Designing a nanobody against a cytochrome P460 domain-containing protein

How does a binder grip a surface where acidic side chains lie among small hydrophobic patches and the occasional arginine? Covering a charge strips away its water, a cost that the new interface has to repay. This is the problem posed by a site on the cytochrome P460 domain-containing protein of Sandaracinus amylolyticus.

Target sequence: MRRSSLLLAALVLVGCPGPEPAAPVFPADYASTFVEVRDCRRSPEHELAFIRVLASPDAAGVYTSRTGTFPVGAVILKEEHASEGCDDPIGWTAMRREDGDAWRWQDVAPDRVVIEDGAIARCAACHARCVAPDQGFEQTCAEP

Starting nanobody: EVQLVESGGGLVQAGGSLRLSCVASGITISDQYLAWYRQPPGNERDWVATIYKDKTYYADSVKGRFTVSRDNAKNTLYLQMNSLEPEDTATYYCWDRYAHIWGQGTLVTVSS

A model of the two together, with the target as the first chain:
């Protein structure tokens, strides 16, 4: 559901339109513009058979070195797959770095429809543990 | 309240067939991302099959033997399991990606 405009339009009583569907935080051409930071591996934590992790260019070095901080706008993308070859995506989960050391989370269907977007408590709660040296880095849980 | 309720499990001989059902209430499942998972005794839960809109996806271990489908009028997800093997013994769960809920599971036992 959607709509960000506060145009009063006497919006009144119309069955108010929901908010605009969120757009994916990653571009359609991410396969050629993002950097693979973790090869295809099985991930039981995401109810997925196999995942490959990609990062926006400004995040890739931070991800792979596990040092520093992710800049605002950095994107970490999990490409979800049915098979171990990781050649047929069945969806994505994404996290984008926001101001104030926050993350914006997304759950994205195979046709790039955003199923869930924002400060998703389920995502944040699980990823919060991935901050200690042996548990992850800056809420990224999967090692390079 | 949103619920998913699996049924149709039971004891079956190897080579046999079963059809599992997952009835949804509190949500409409048409066009949604729905999946079947299974948990063999003493093991982790594994993905089995997914349906999203008009597309279906299967784990390699079940391709050609299992078929996922849905009946929008009955708000029900199905898993047709053919040529069952003892390794298919597990508790089978349905999962809805939009609501992030699981059913309670239905046990399938395949005897040799």
């Amino acid at each position: 559901m959607r709509r960000s405009s506060l145009l009063l339009a006497a919006l009144v009583l119309v069955g108010c339109p929901g908010p605009e569907p969120a757009a994916p935080v990653f571009p359609a051409d991410y396969a050629s513009t993002f950097v693979e930071v973790r090869d295809c591996r099985r991930s039981p934590e995401h109810e997925l058979a196999f995942i490959r992790v990609l990062a926006s260019p400004d995040a890739a070095g931070v991800y792979t070195s596990r040092t520093g901080t992710f800049p605002v706008g950095a994107v970490i993308l999990k490409e979800e797959h049915a098979s171990e070859g990781c050649d047929d995506p069945i969806g994505w989960t994404a996290m984008r770095r926001e101001d104030g050391d926050a993350w914006r989370w997304q759950d994205v269907a195979p046709d790039r429809v955003v199923i869930e977007d924002g400060a998703i408590a389920r995502c944040a709660a699980c990823h919060a543990r991935c901050v200690a040296p042996d548990q992850g880095f800056e809420q990224t849980c999967a090692e390079p | 309240e949103v619920q998913l309720v699996e049924s149709g499990g039971g004891l079956v001989q190897a080579g046999g067939s079963l059809r599992l059902s997952c009835v949804a209430s509190g949500i409409t499942i048409s066009d949604q991302y729905l999946a079947w998972y299974r948990q063999p005794p003493g093991n982790e839960r594994d993905w089995v099959a997914t349906i999203y809109k008009d597309k279906t996806y299967y784990a390699d271990s079940v391709k050609g033997r299992f078929t996922v489908s849905r009946d929008n009028a009955k708000n029900t997800l199905y898993l047709q399991m053919n040529s069952l093997e003892p390794e298919d013994t597990a508790t089978y769960y349905c999962w809805d990606r939009y609501a992030h809920i699981w059913g309670q599971g239905t046990l399938v036992t395949v005897s040799s």

Nothing here is measured: the structures are computed, and each effect on binding reflects how a predictive model rates the interface. Residues are numbered sequentially along each chain, not by an antibody scheme. Each mutant is made from, and compared with, the best design so far, called the template. All changes are in the binder.

1. What does H100R do in CDR3? Prediction: the change is deleterious. The histidine hydrogen-bonds to target E116 and R122 and rests against the latter. Arginine trades those bonds for salt bridges to target E47 and D107, but brings its positive charge close to R122. Repulsion and the lost bonds may outweigh the gain in this template.

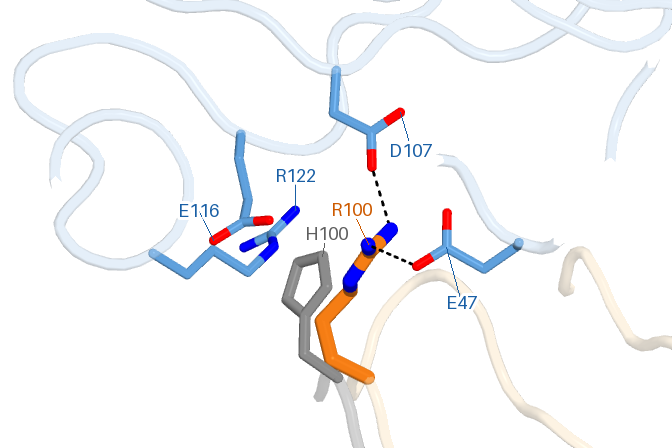
H100R beside target E47, D107, E116 and R122, with the old side chain gray, the new one orange and the target residues blue. These views use one predicted model apiece and draw its polar contacts as dashes; the discussion ignores those that don't recur across predictions.

2. How does Y52E, in CDR2, fare? Prediction: the mutant is far inferior by the score. The tyrosine lies against target A109, P110 and D111 and hydrogen-bonds to D111. The mutant cannot be placed reliably on the target, plausibly because glutamate removes the ring and sets one acid beside another.

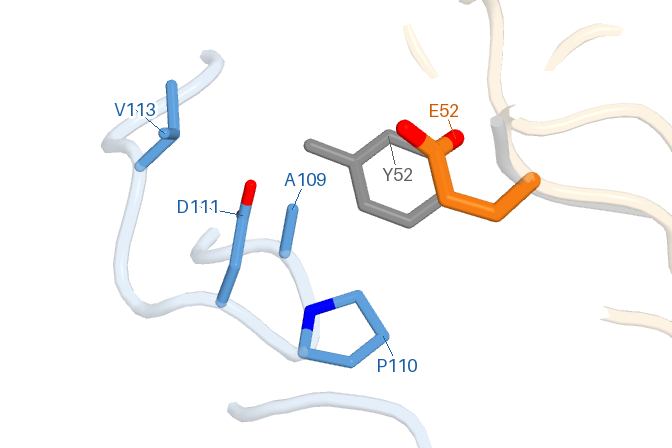
Y52E overlaid on the template's pose, near target A109, P110 and D111.

3. What if the same position takes a different ring, with Y52H? Prediction: this is a much poorer predicted binder. No dependable binding arrangement emerges. Histidine is aromatic and can donate a hydrogen bond, but it may be too short to cover target P110 and also reach D111.

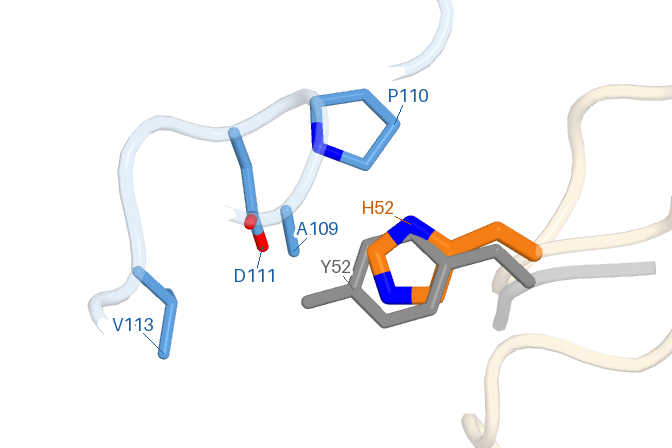
Y52H with target A109, P110, D111 and V113.

4. What comes of combining Y33F, Y57R and R97Y, one in each CDR? Prediction: the set is strongly deleterious. In the template, Y33 touches target P110, Y57 touches target I90, and R97 forms salt bridges with target E80 and D107. The mutant's placement is uncertain. Tyrosine cannot replace those bridges, though the blame cannot be assigned to any one change.

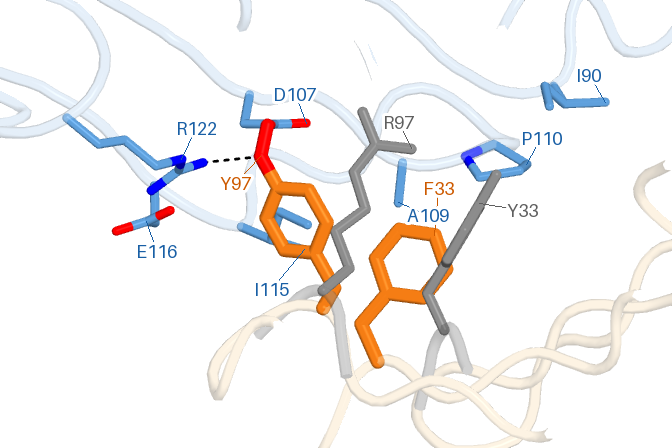
R97Y and Y33F among target I90, D107, P110 and I115.

5. What happens when Y52F removes only the hydroxyl? Prediction: the mutant is inferior by the score. Phenylalanine still lies against target A109, P110 and D111, but the hydrogen bond to D111 is gone. Because the packing survives, this comparison suggests that the bond itself contributes.

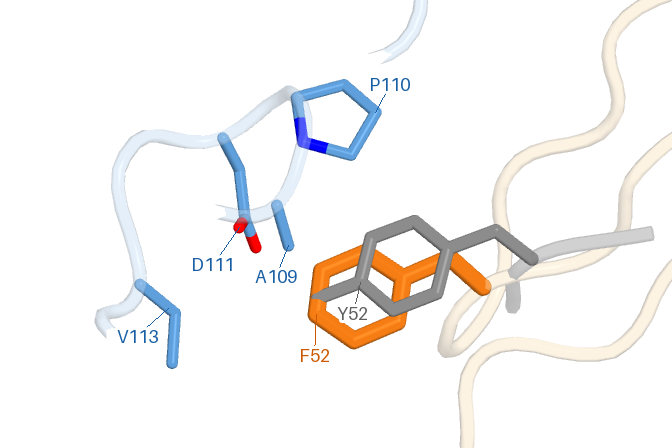
Y52F beside target A109, P110 and D111.

6. How do Y33V, K53I and Y57F act together? Prediction: they give a poorer predicted binder. The original residues contact target P110, D111 and I90, respectively, and the mutant's contacts are too uncertain to read. Losing the salt bridge from binder K53 to target D111 is one possible cause, but it is not tested alone.

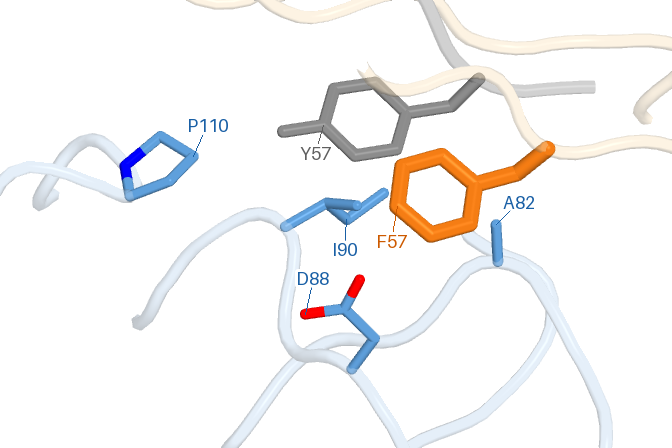
Y57F with target A82, D88, I90 and P110.

7. What is the effect of Y98Q in CDR3? Prediction: the change is beneficial, and this mutant becomes the template. Tyrosine and glutamine both lean on I115, in a strand of the target. The ring appears unnecessary here, but the contacts do not explain why the smaller, polar side chain is preferred.

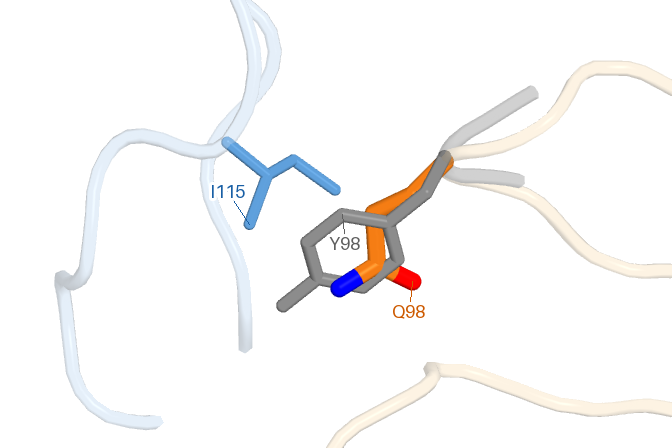
Y98Q next to target I115.

8. Where do Y52D, Y57K and W95Y lead? Prediction: the result is far inferior by the score. Aspartate only grazes target P110 and loses the tyrosine's bond to D111. Binder K57 leaves target I90 and P110 for a salt bridge with D88, while binder Y95 keeps the packing on target E47 and adds a hydrogen bond. The nanobody shifts, gaining framework contacts with target R42 and L48, but binder Y33 and Y37 lose their bonds to the target backbone. The new contacts apparently fail to repay the losses.

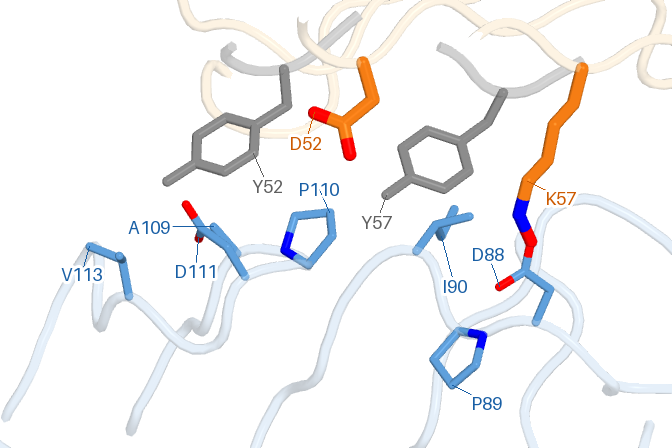
Y52D and Y57K near target D88, I90, P110 and D111.

9. How does H100R behave now that the template carries Q98? Prediction: it is strongly deleterious. The exchange matches that in mutant 1: hydrogen bonds to target E116 and R122 give way to salt bridges with E47 and D107, with a like charge beside R122. These contacts do not account for the larger penalty.

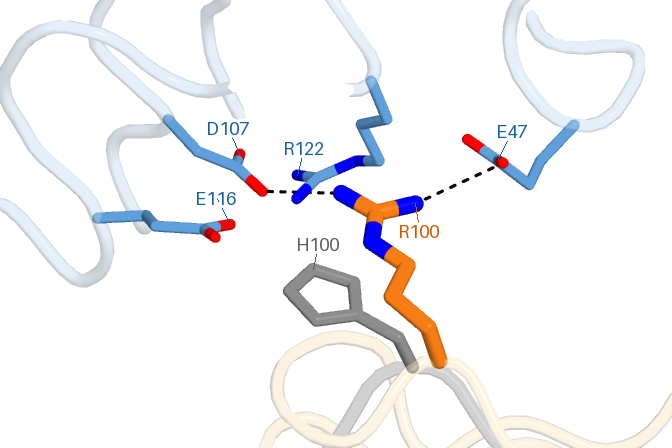
H100R among target E47, D107, E116 and R122.

10. What follows from Y57N, W95Q and R97Y? Prediction: the mutant is a far poorer predicted binder. It has no trustworthy position on the target. The changes remove the ring lying on target I90 and P110, the ring covering target E47, and the charge paired with target E80 and D107. Any of these losses could matter.

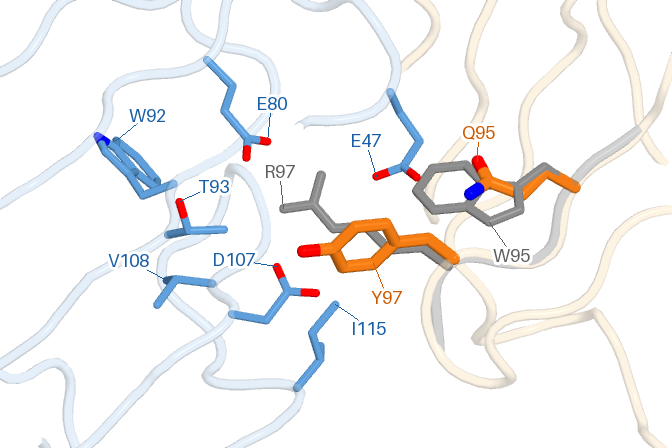
R97Y and W95Q overlaid on the template's pose, near target E47, E80, W92 and D107.

11. What about Y33V, D54E and H100R together? Prediction: the mutant is superior by the score and becomes the template. Valine gives up the tyrosine's hydrogen bond to the backbone of target I90 but nestles against I90 and P110. Binder position 54 makes no lasting contact before or after, and R100 again bridges to target E47 and D107 while close to R122. Elsewhere, binder Y37, T50 and K55 gain packing on target L48, A82 and D88, respectively, while binder Y52 and R97 lose some. The smaller valine may let the interface settle differently, but no change can be credited alone.

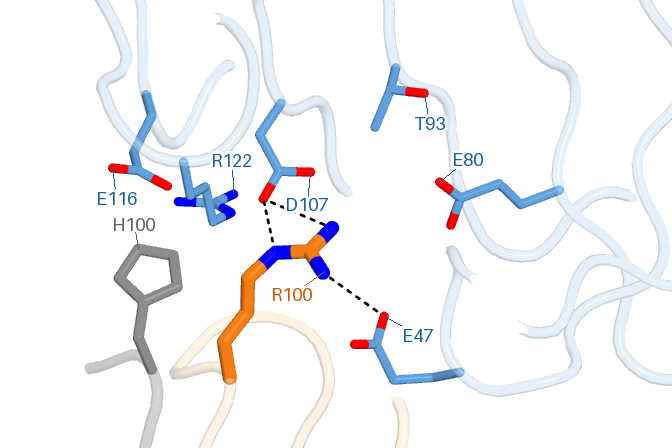
H100R with target E47, E80, D107 and R122.

12. How does the template respond to Y52F, K55R and R97Y? Prediction: the combination is strongly deleterious. The modelled complex is unreliable, so only the old contacts offer clues. Arginine could in principle preserve the salt bridge from binder K55 to target D88. However, phenylalanine cannot hydrogen-bond to target D111, and replacing binder R97 removes a group that pairs with target E80 and D107 and bonds to the backbone of W92 and V108.

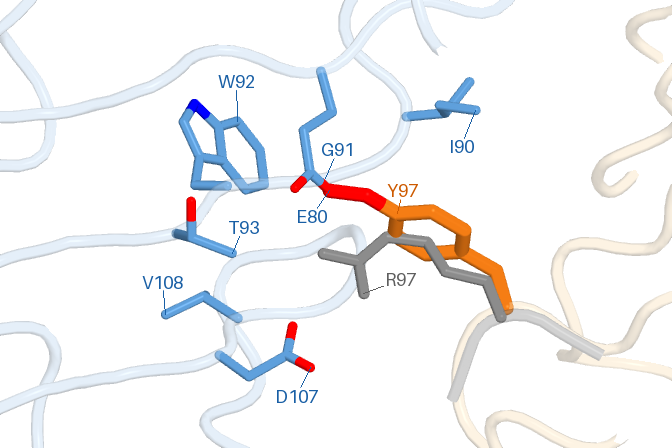
R97Y amid target E80, W92, D107 and V108.

13. What does one extra carbon, V33I, do in CDR1? Prediction: it makes a poorer predicted binder. Isoleucine touches target A109 instead of I90 and P110. Binder Y52 regains packing on target A109 and D111, but the packing recently gained on target L48, A82 and D88 disappears. This suggests that the fit at position 33 affects how the wider surface sits.

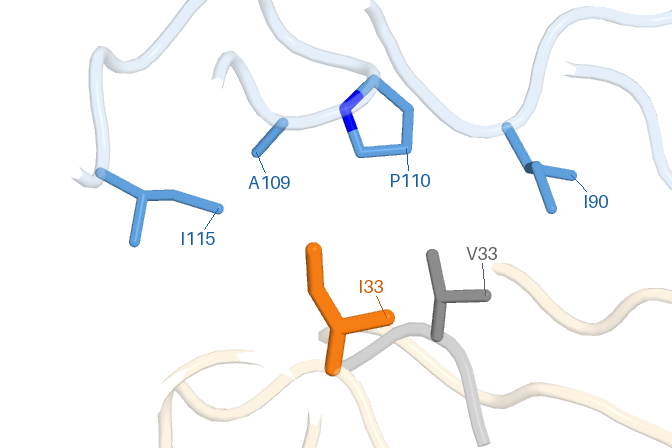
V33I near target I90, A109, P110 and I115.

14. How does an aliphatic side chain, Y52L, compare? Prediction: the mutant is far inferior by the score. Leucine keeps contact with target P110 but offers nothing to bond with D111. It also lacks the flat aromatic face that often suits proline, so hydrophobicity alone seems insufficient.

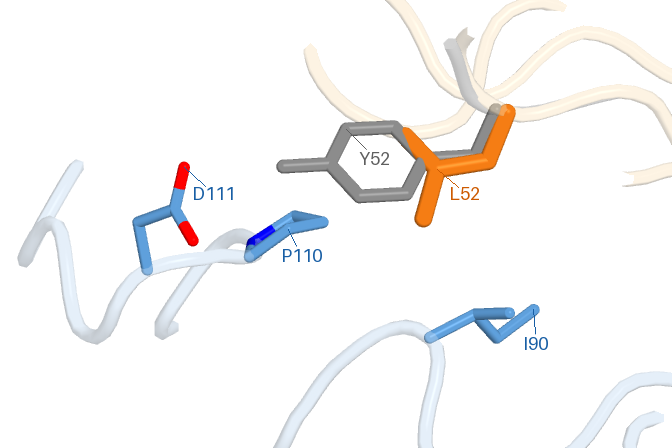
Y52L beside target I90, P110 and D111.

15. What results from the smaller polar residues of Y52T, Q98S and R100N? Prediction: together they are strongly deleterious. No clear docking emerges. Shorter side chains may fail to reach target D111 from position 52, or target A109 and I115 from position 98, and neutral asparagine cannot form salt bridges with target E47 and D107. Their separate effects are unknown.

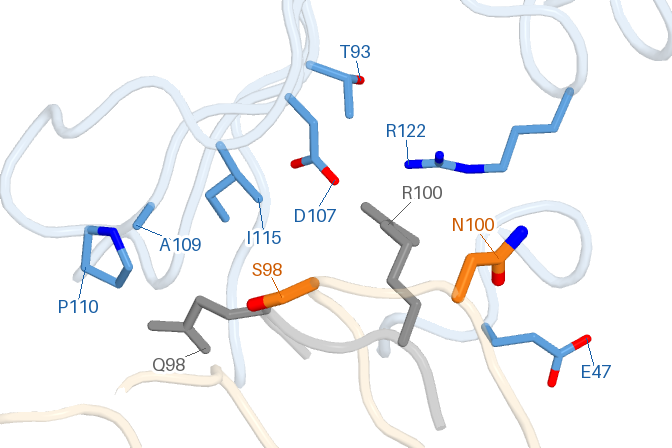
R100N and Q98S with target E47, D107, A109, I115 and R122.

16. What does Y57F do on its own in CDR2? Prediction: it yields a much poorer predicted binder. The tyrosine lies against target A82, D88 and I90 and hydrogen-bonds to D88. Phenylalanine loses that bond and exchanges A82 for P110. Binder Y52 gains some packing, but binder V33 and T50 lose theirs, so the hydroxyl may help hold this region in register.

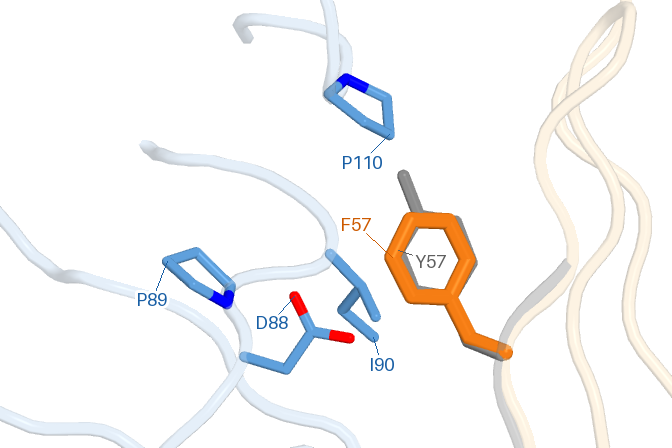
Y57F near target D88, I90 and P110, with the template overlaid on the mutant's pose.

17. How does Y52E fare in the present template? Prediction: the mutant is inferior by the score. Glutamate still touches target P110 but loses the hydrogen bond to D111, a fellow acid. Binder W47 gains contact with target S83, and binder R100 trades packing on target R122 for a salt bridge with E80, which may soften the penalty.

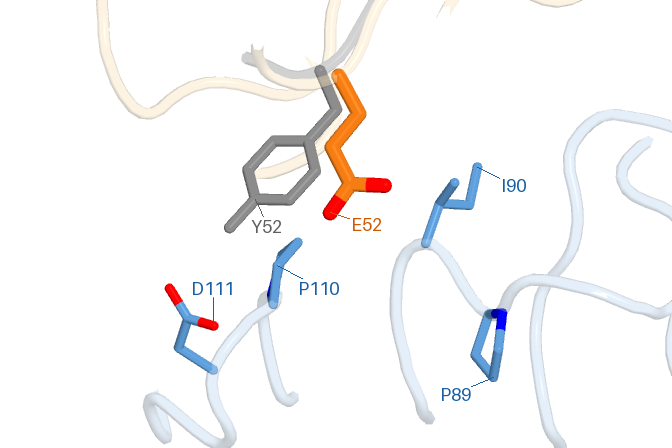
Y52E with target P89, I90, P110 and D111.

18. What is the effect of the branched side chain in Y52V? Prediction: the change is strongly deleterious. The mutant cannot be positioned with any assurance. Valine has neither a ring to lay on target P110 nor a hydroxyl for D111, and probably gives up both of the tyrosine's roles.

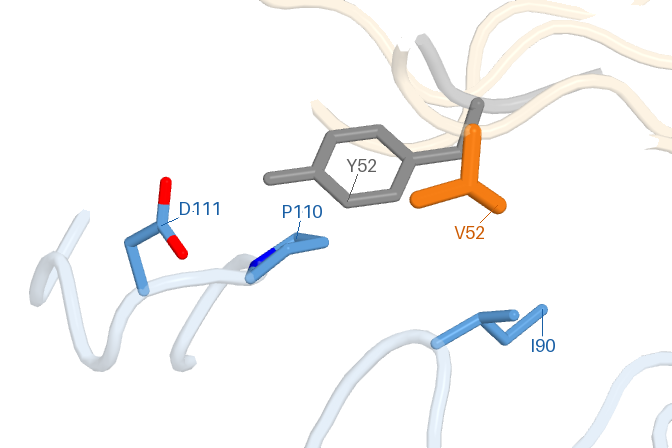
Y52V next to target I90, P110 and D111.

The best design overall is mutant 11, which carries Y33V, D54E, Y98Q and H100R. It is a far better predicted binder than the starting nanobody, although its interface is modelled with only moderate confidence.

Final sequence: EVQLVESGGGLVQAGGSLRLSCVASGITISDQVLAWYRQPPGNERDWVATIYKEKTYYADSVKGRFTVSRDNAKNTLYLQMNSLEPEDTATYYCWDRQARIWGQGTLVTVSS

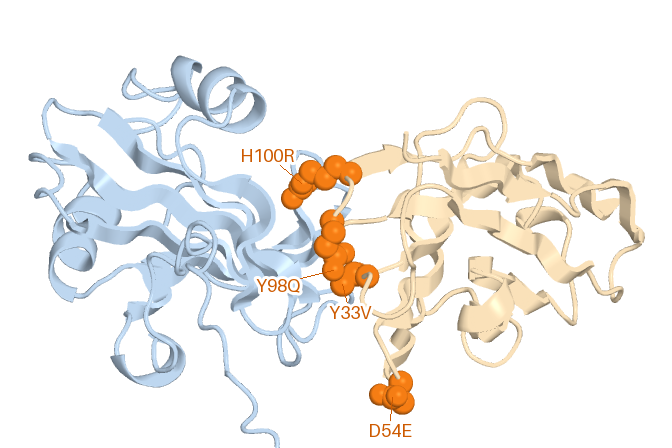
The final complex, with the target pale blue, the binder pale orange and the side chains that differ from the start as orange spheres.

What does this target want from a binder? The predictions favor hydrogen-bond donors and positive charges facing its acids, with close packing on the nonpolar residues between them. The clearest preferences are for tyrosine at binder positions 52 and 57, where the rings cover target P110 and I90 and the hydroxyls reach D111 and D88. Binder K53 and K55 pair with those same acids, while binder Y37 and W95 cover target E47. Arginine at binder position 97, facing target E80 and D107, also appears worth keeping, though it is only ever replaced alongside other changes.

The predictions also favor glutamine over tyrosine at binder position 98, and valine over isoleucine at 33. Arginine at 100, close to target R122, is favored only in the company of Y33V and D54E. The changes to avoid are H100R by itself, loss of the hydroxyl at 52 or 57, and histidine, acidic or aliphatic residues at 52.